The target is the ubiquitin-like protein FUBI.

Target sequence: MQLFVRSQELHTLEVTGRETVSQIKAHVASLEGIAPEDQVMLLAGTPLEDEATLGQCGVEALSTLEVAARMLGGKVHGSLARAGKVRGQTPKVAKQEKKKKTGRAK

Starting nanobody (both chains are numbered sequentially): QVQLVESGGGLVQPGGSLRLSCAASGFSISGYNMNWYRQVPGQGLEWVTSIKPDGRTYYADSVKGRFTVSRDNPKSTVSLQMNSLKPEDTGVYYCMAYQLSDPGNRHWGQGTQVTVSS

The predicted pose of the binder on its target:
């Protein structure tokens, strides 16, 4: 089955579903140069565990995984496509409720 | 100016050993994730190993147990000890550096050829 992986570019991988997340990370490392241990792989915003198989994660044909870079302290960037692009407010419109719109206090 | 230079490649028989070196200039490697990649004939670029600023190491399954990566931050060098070499290990080996805070900004060396053949 085909799997899409969105990182700096969009990649199409041929997979069986029995691959582990860590194996997909190694392929992404070979394609894009970020080490597997520095990747966080997301399905619909949910981080996947390295030891889980794609099937255990509920990955289906034509699913898209997003790759983010792991930061110091376990935090992640957004997608790698945006890692060096926008500074400041994320989520861009923290209308929701709990978060201030922006931390621009003096 | 940032530069990485690999050395130590050569021709070796199967089962032999080589030690590669990567020398950095123009920056300190102490804050960098340092990596080795290789380009194997008939395949694209392959991640081989990485070593973190604090010395943690990670290896591709194809080299685990045979290769050992190390770093010497004061000397700004990274080494790759390659043991039990196989013909499949033949390729051009590249050193690469990035910081996790800016992972899109990578520094690559020019490569060193390793040939494993009888």
């Amino acid at each position: 089955m085909q799997l899409f992986v969105r990182s700096q570019e969009l990649h199409t991988l041929e997979v069986t579903g029995r691959e582990t997340v860590s194996q997909i990370k190694a392929h992404v490392a070979s394609l894009e140069g970020i080490a597997p241990e520095d990747q966080v792989m997301l399905l619909a915003g949910t981080p996947l565990e390295d030891e889980a198989t794609l099937g255990q994660c509920g990955v289906e044909a034509l699913s898209t995984l997003e790759v983010a870079a792991r930061m110091l302290g376990g935090k992640v960037h957004g997608s790698l496509a945006r890692a060096g692009k926008v500074r400041g407010q994320t989520p861009k419109v923290a209308k929701q409720e709990k978060k201030k719109k922006t931390g621009r206090a003096k | 100016q940032v530069q990485l230079v690999e050395s130590g490649g050569g021709l070796v028989q199967p089962g032999g050993s080589l030690r590669l070196s990567c020398a950095a200039s123009g920056f300190s490697i102490s804050g960098y994730n340092m990596n080795w990649y290789r380009q194997v004939p008939g395949q694209g670029l392959e991640w081989v190993t990485s070593i973190k600023p604090d010395g943690r190491t990670y290896y591709a399954d194809s080299v685990k147990g045979r290769f050992t990566v190390s770093r010497d931050n004061p000397k700004s060098t990274v080494s790759l000890q390659m043991n039990s070499l196989k013909p499949e290990d033949t390729g051009v080996y590249y050193c690469m550096a990035y910081q996790l805070s800016d992972p899109g900004n990578r520094h690559w060396g020019q490569g060193t050829q390793v040939t494993v053949s009888s």

Every structure and outcome described here was computed, and none was measured in the lab.

## Step 1: CDR1 and CDR3

The binder changes N33R, M96Q and L100F sharply reduced predicted binding. In the starting design, N33 hydrogen-bonded to the target's D38, M96 lay against target G33, and L100 rested on target D38, R70 and M71. The variant could not be placed reliably, so its new contacts are unknown. Crowding by arginine or phenylalanine, or the polarity of glutamine, could each have contributed. The starting design was kept.

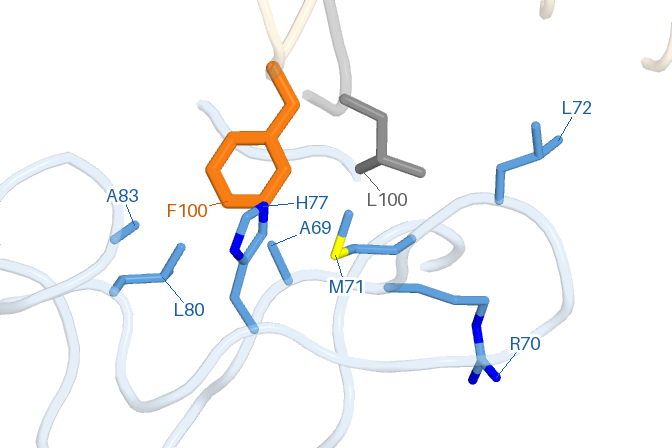
L100F on the earlier pose near target R70, M71 and L72, with the old side chain gray, the new one orange and target residues blue. These views use one predicted model apiece and draw its polar contacts as dashes; the text follows the consensus of the predictions, so the two can differ.

## Step 2: CDR1 and CDR2

N35D with S50D gave a large predicted loss and left no dependable model of the complex. The binder's N35 had only grazed target A35, but S50 had hydrogen-bonded to target E37. Both changes added negative charge near the target's acidic pair, E37 and D38, making repulsion a plausible cause.

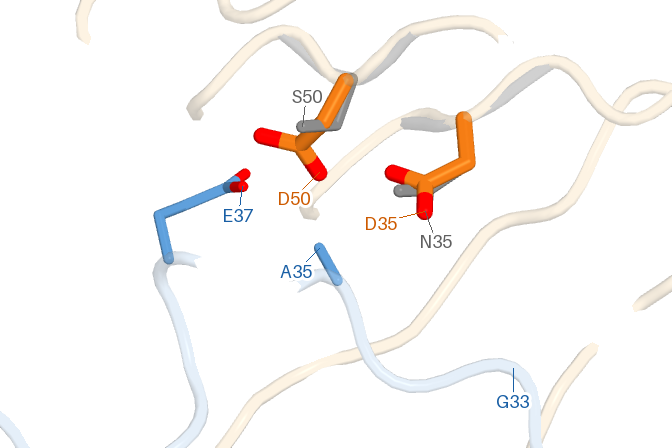
S50D and N35D on the earlier pose, beside target G33, A35 and E37.

## Step 3: CDR2 and CDR3

With K52D and Y98K, predicted binding fell steeply. The binder's K52 had formed salt bridges with target E37 and D38, which aspartate would be expected to repel. Its Y98 had covered target I34 and D38 while hydrogen-bonding to D38 and the backbone of A35, a combination that a flexible lysine would struggle to reproduce. The variant's position was too uncertain to show which loss mattered more.

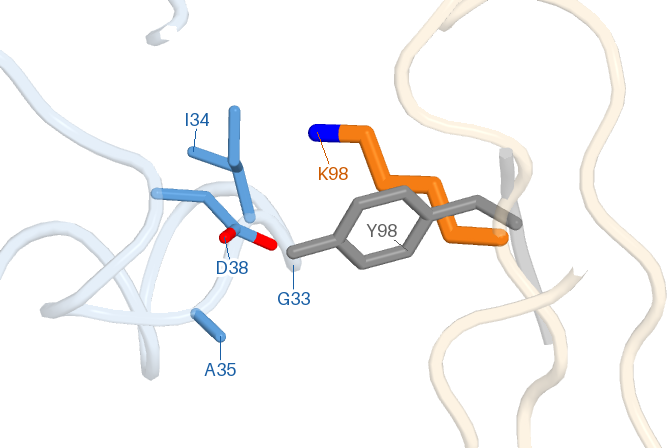
Y98K on the earlier pose, with target G33, I34, A35 and D38.

## Step 4: CDR1 and CDR2

N33T and Y58L together produced a clear predicted loss. The binder's N33 had bonded to target D38, and the ring of Y58 had lain against target E37. Threonine is still polar but has a shorter reach, while leucine offers no flat aromatic face. With no trustworthy pose for the variant, neither change could be singled out.

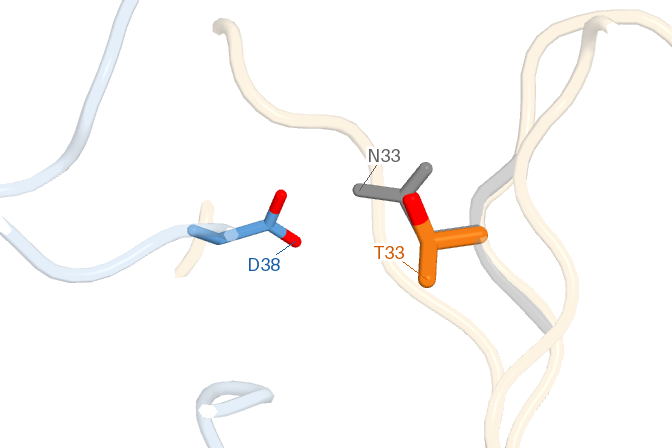
N33T on the earlier pose, next to target D38.

## Step 5: CDR2 and CDR3

Predicted binding was greatly reduced by S50L and S101N, and the binding position became uncertain. The binder's S101 had made no consistent contact, so suspicion fell more on position 50. Leucine there removed the hydroxyl that had bonded to target E37 and would put a larger, nonpolar group beside its charge. The starting design remained the best design so far.

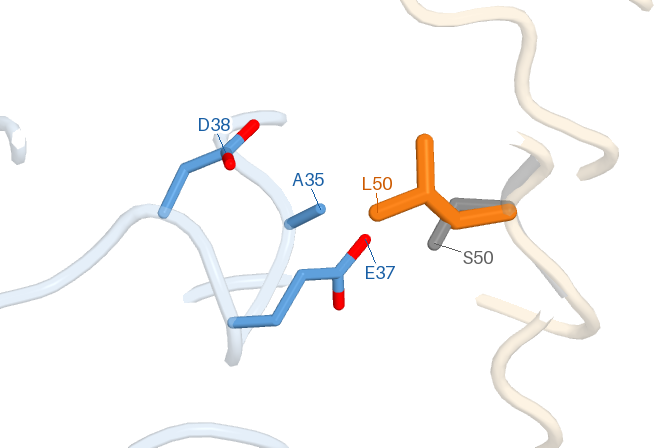
S50L on the earlier pose, near target A35, E37 and D38.

## Step 6: CDR3

S101L and R106K improved predicted binding. Where the binder's serine had found no steady partner, L101 settled against target M71 and H77. K106 did what arginine had done, hydrogen-bonding to the backbone of target E32 and lying against G33. The binder also shifted, and its framework residue Y37 lost a hydrogen bond to the target's G33 backbone.

The added nonpolar contact may have helped, but the changes came as a pair and neither could take the credit alone. Both were carried forward.

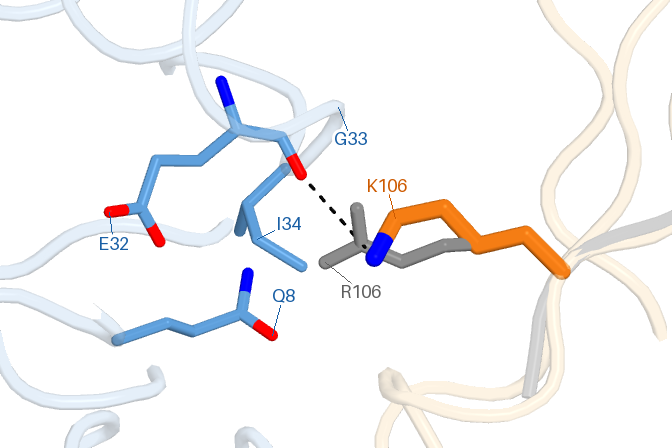
R106K near target Q8, E32, G33 and I34, with the old binder laid onto the new pose.

## Step 7: CDR2

K52S alone caused a large predicted loss against the new best design. The binder's lysine had run along target E37 and paired its charge with both E37 and D38. Serine has neither the length nor the charge, and the variant had no reliable placement. Since nothing else changed, this was direct evidence that the modelled interface depended on K52.

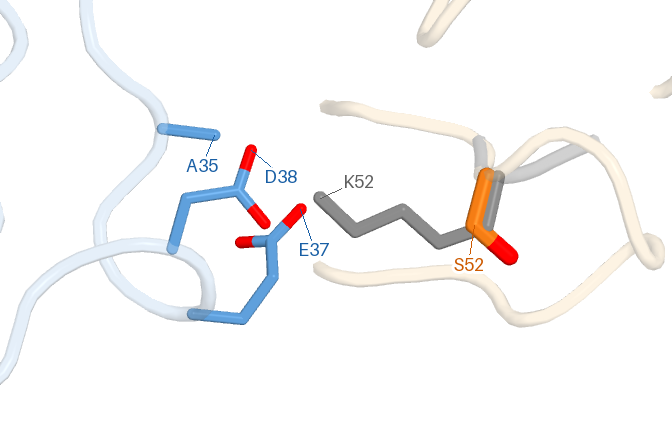
K52S on the earlier pose, with target A35, E37 and D38.

## Step 8: CDR2

The pair R56K and Y58R strongly reduced predicted binding, leaving the pose in doubt. The binder's R56 had no lasting contact, and lysine preserved its charge. Y58 had rested on target E37, so losing its ring seemed the likelier cause. Arginine might look a natural partner for a glutamate, but this variant gave no sign that charge could substitute for aromatic packing.

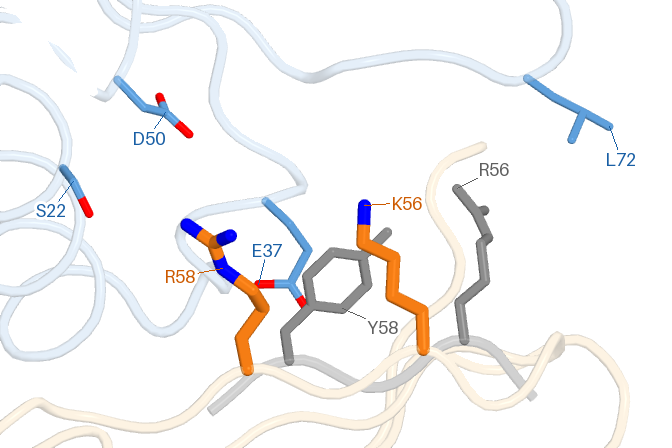
Y58R and R56K, with target S22, E37, D50 and L72.

## Step 9: CDR2 and CDR3

Y58F, combined with the reversions L101S and K106R, gave a plain predicted loss. The binder's F58 still lay against target E37, but S101 gave up the leucine's contacts with target M71 and H77. In a shifted pose, R106 kept the contacts with target E32 and G33 and added a hydrogen bond to Q8.

That extra bond did not rescue the variant. Because both changes from step 6 were undone, the effect of removing the tyrosine hydroxyl could not be judged separately. The step 6 design was retained.

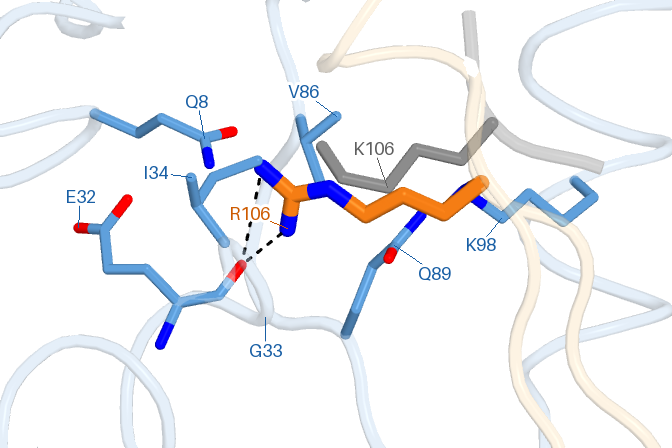
K106R, with target residues including Q8, E32, G33 and I34.

## Step 10: CDR1

N33T by itself brought a predicted gain. The binder's asparagine had hydrogen-bonded to target D38, whereas threonine only brushed A35, E37 and D38, and the pose moved. These contacts do not explain the gain, though a compact side chain may have let the neighbouring residues seat better.

The result also suggested that Y58L was the liability in step 4, although the two steps began from different designs. T33 joined L101 and K106 in the best design so far.

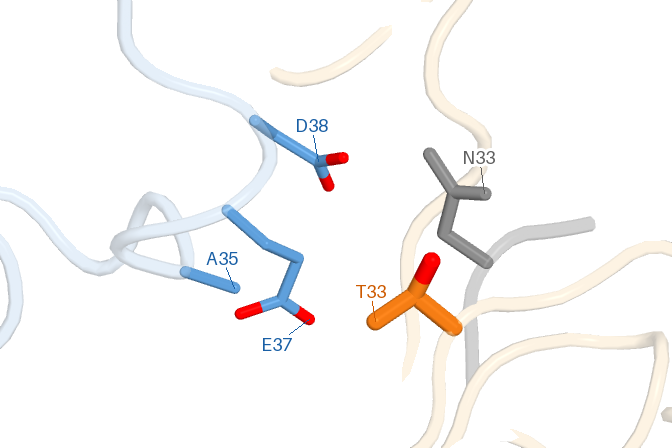
N33T beside target A35, E37 and D38.

## Step 11: CDR2 and CDR3

Y58N, Y98I and D102S led to a large predicted loss. The first change took away the binder's ring against target E37. The second left a nonpolar side chain that might still meet target I34 but could not replace the tyrosine's hydrogen bonds to A35 and D38. The third removed a salt bridge that D102 made with target R87 in this design. No credible pose emerged to separate these effects.

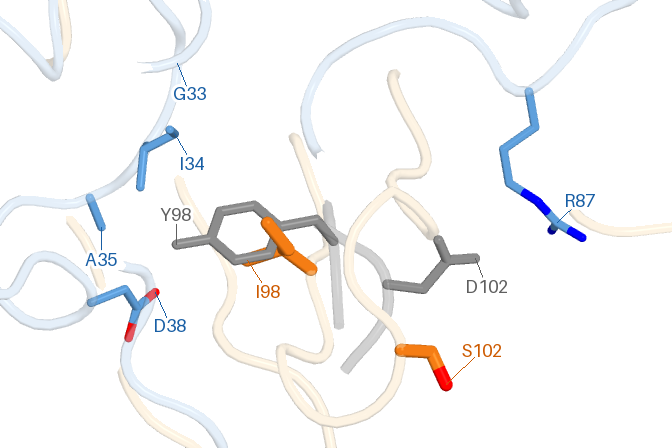
Y98I and D102S, with target G33, I34, A35, D38 and R87.

## Step 12: CDR2 and CDR3

With I51T, L101S and G104L, predicted binding improved. The binder's position 51 had no steady target contact before or after, and the return to serine at 101 surrendered the contact with target M71. At 104, glycine had barely reached target R87, while leucine now lay against target Q8 in a shifted pose.

Leucine's added surface is a reasonable explanation, as is a stiffer loop without glycine, but no variant isolated that change. Evidently L101 was dispensable in this setting. All three changes were carried forward, alongside T33 and K106.

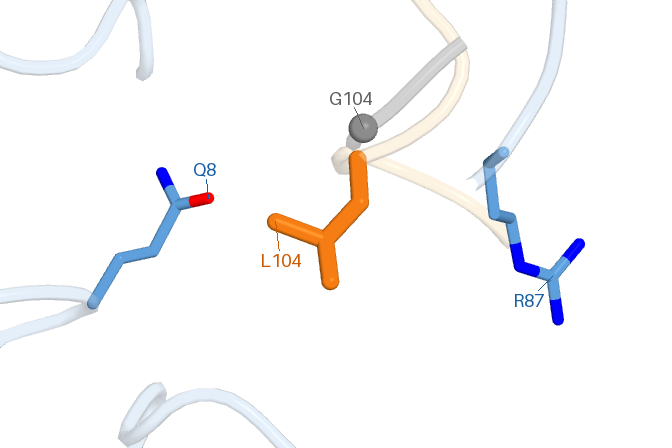
G104L, with target Q8 and R87.

## Step 13: CDR2 and CDR3

K52R and L100E cut predicted binding heavily, and the complex could no longer be modelled with confidence. Arginine kept the charge that the binder's K52 had offered to target E37 and D38, though with a bulkier tip. Glutamate replaced a leucine resting on target D38, R70 and M71, and may have been repelled by D38 despite the nearby R70. Whether arginine alone would serve at 52 remained open.

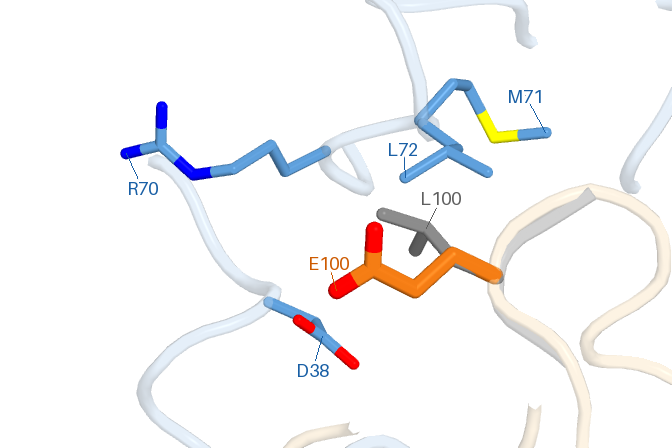
L100E near target D38, R70, M71 and L72.

## Step 14: CDR2 and CDR3

A large predicted loss followed Y58M, Y98Q and L104I. The binder gave up the ring against target E37 and the ring against target I34 and D38, while the side chain touching target Q8 changed shape. Glutamine can form hydrogen bonds but lacks tyrosine's reach and broad face. The variant had no convincing pose, and with both tyrosines gone it said little about isoleucine at 104.

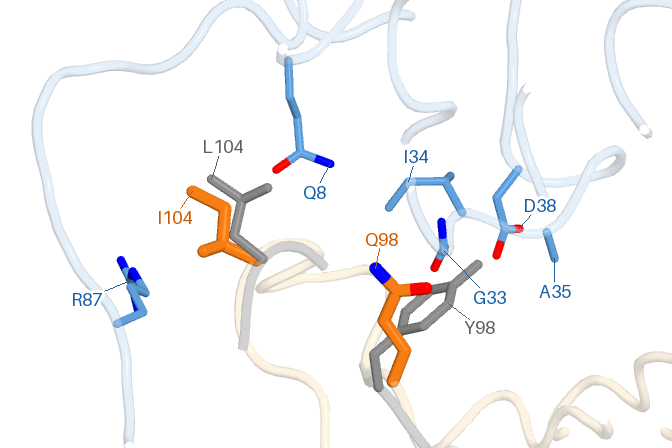
L104I and Y98Q on the earlier pose, with target Q8, I34, A35 and D38.

## Step 15: CDR3

Y98F with P103G markedly reduced predicted binding and left the binder without a well-defined position. Phenylalanine retained the ring but lacked the hydroxyl available for bonding to target A35 and D38. The binder's P103 had leaned on target I34, and glycine would both remove that surface and loosen the loop. Either change could account for the loss.

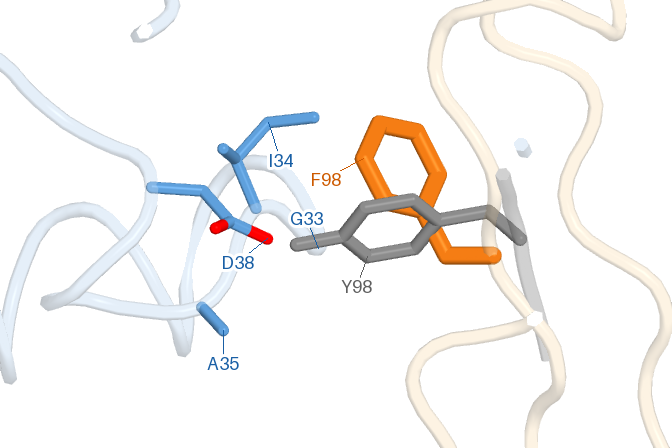
Y98F on the earlier pose, near target G33, I34, A35 and D38.

## Step 16: CDR2 and CDR3

For S50P, Y58H and L100E, the result was a steep predicted loss. Proline could not make the hydrogen bond from the binder's S50 to target E37 and may have distorted the local backbone. Histidine offered E37 a smaller ring, and E100 again brought an acid toward target D38. The pose was unreliable, so these explanations rest on the old contacts alone.

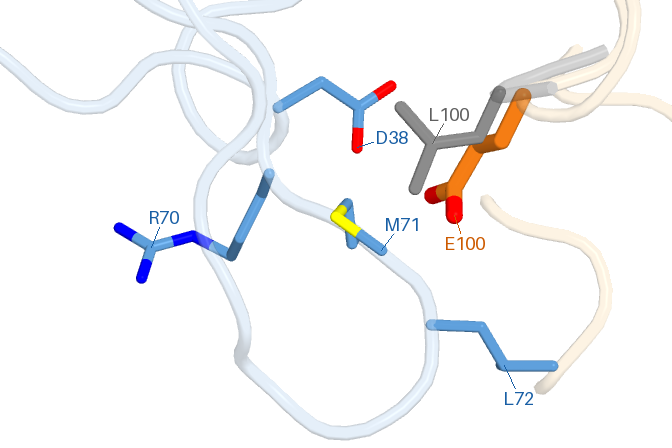
L100E on the earlier pose, with target D38, R70, M71 and L72.

## Step 17: CDR2 and CDR3

S50V, D102F and P103V left predicted binding much reduced. The binder's V50 touched target A35 in place of the serine's hydrogen bond to E37. V103 only skimmed target I34 and L80, where proline had sat against I34, and position 102 had no steady partner as either residue.

As the pose shifted, the binder's K52 lost its salt bridge to E37 and R56 gained one. That exchange did not compensate, suggesting that the arrangement around E37 mattered beyond simply having a positive charge nearby.

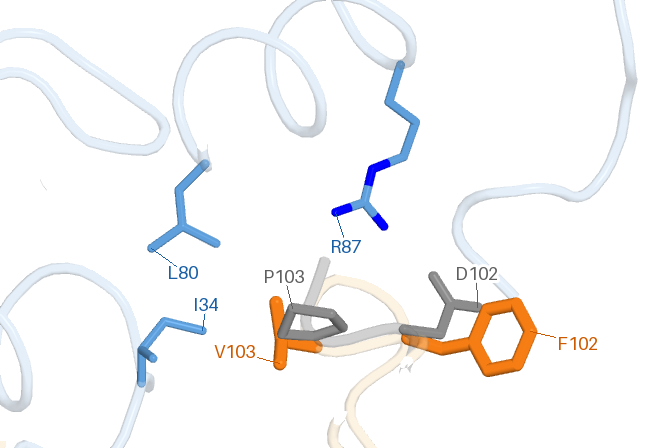
P103V and D102F, with target I34, L80 and R87.

## Step 18: CDR2 and CDR3

Y58H, Y98S and H107W gave a large predicted loss. The binder's H58 still rested on target E37, and position 107 made no steady contact before or after. S98, however, lost the tyrosine's whole hold on target I34, A35 and D38.

In the shifted pose, the binder's L104 moved onto I34, while S50 lost its bond to E37 and L100 came away from D38 and R70. This suggests that Y98 had helped position its neighbours, although it was not changed alone.

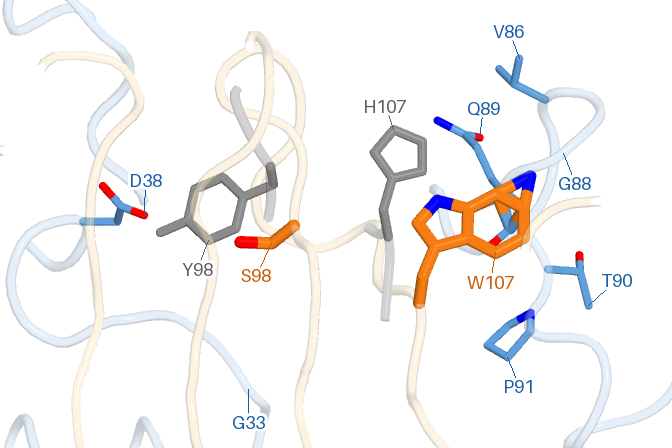
Y98S and H107W, with target residues including G33, D38, V86 and P91.

## What the predictions favor

The best design overall came from step 12. It differed from the start by N33T, I51T, G104L and R106K, with position 101 back at serine. Its predicted binding was greatly improved, and its interface was modelled with confidence.

Final sequence: QVQLVESGGGLVQPGGSLRLSCAASGFSISGYTMNWYRQVPGQGLEWVTSTKPDGRTYYADSVKGRFTVSRDNPKSTVSLQMNSLKPEDTGVYYCMAYQLSDPLNKHWGQGTQVTVSS

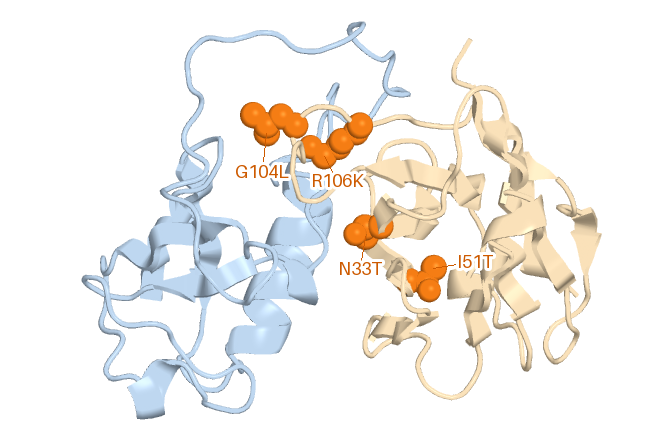
The final complex, with the target pale blue, the binder pale orange and the side chains that differ from the start as orange spheres.

The predictions favored a binder built around the target's acidic E37 and D38. Lysine at 52 paired with both and had the most direct support. Around it, a small hydroxyl at 50 bonded to E37, an aromatic ring at 58 lay against E37, and threonine at 33 bonded to D38 in the final model. Tyrosine at 98 supplied both a ring for target I34 and hydrogen bonds to A35 and D38. Every variant that replaced S50, Y58 or Y98 fared worse, though always with other changes present.

Nearby, the favored design used nonpolar side chains: M96 on target G33, L100 on D38, R70 and M71, P103 on I34, and L104 on Q8. The binder's K106 bonded to the backbone of target E32. Its framework residues Y37 and W47, never varied, covered the target helix around A29 and bonded to its backbone.

The predictions argue against placing acids near target E37 and D38, removing the charge at binder position 52, making position 50 nonpolar, or giving up either tyrosine. The gains came from changes around this core, which itself stayed intact.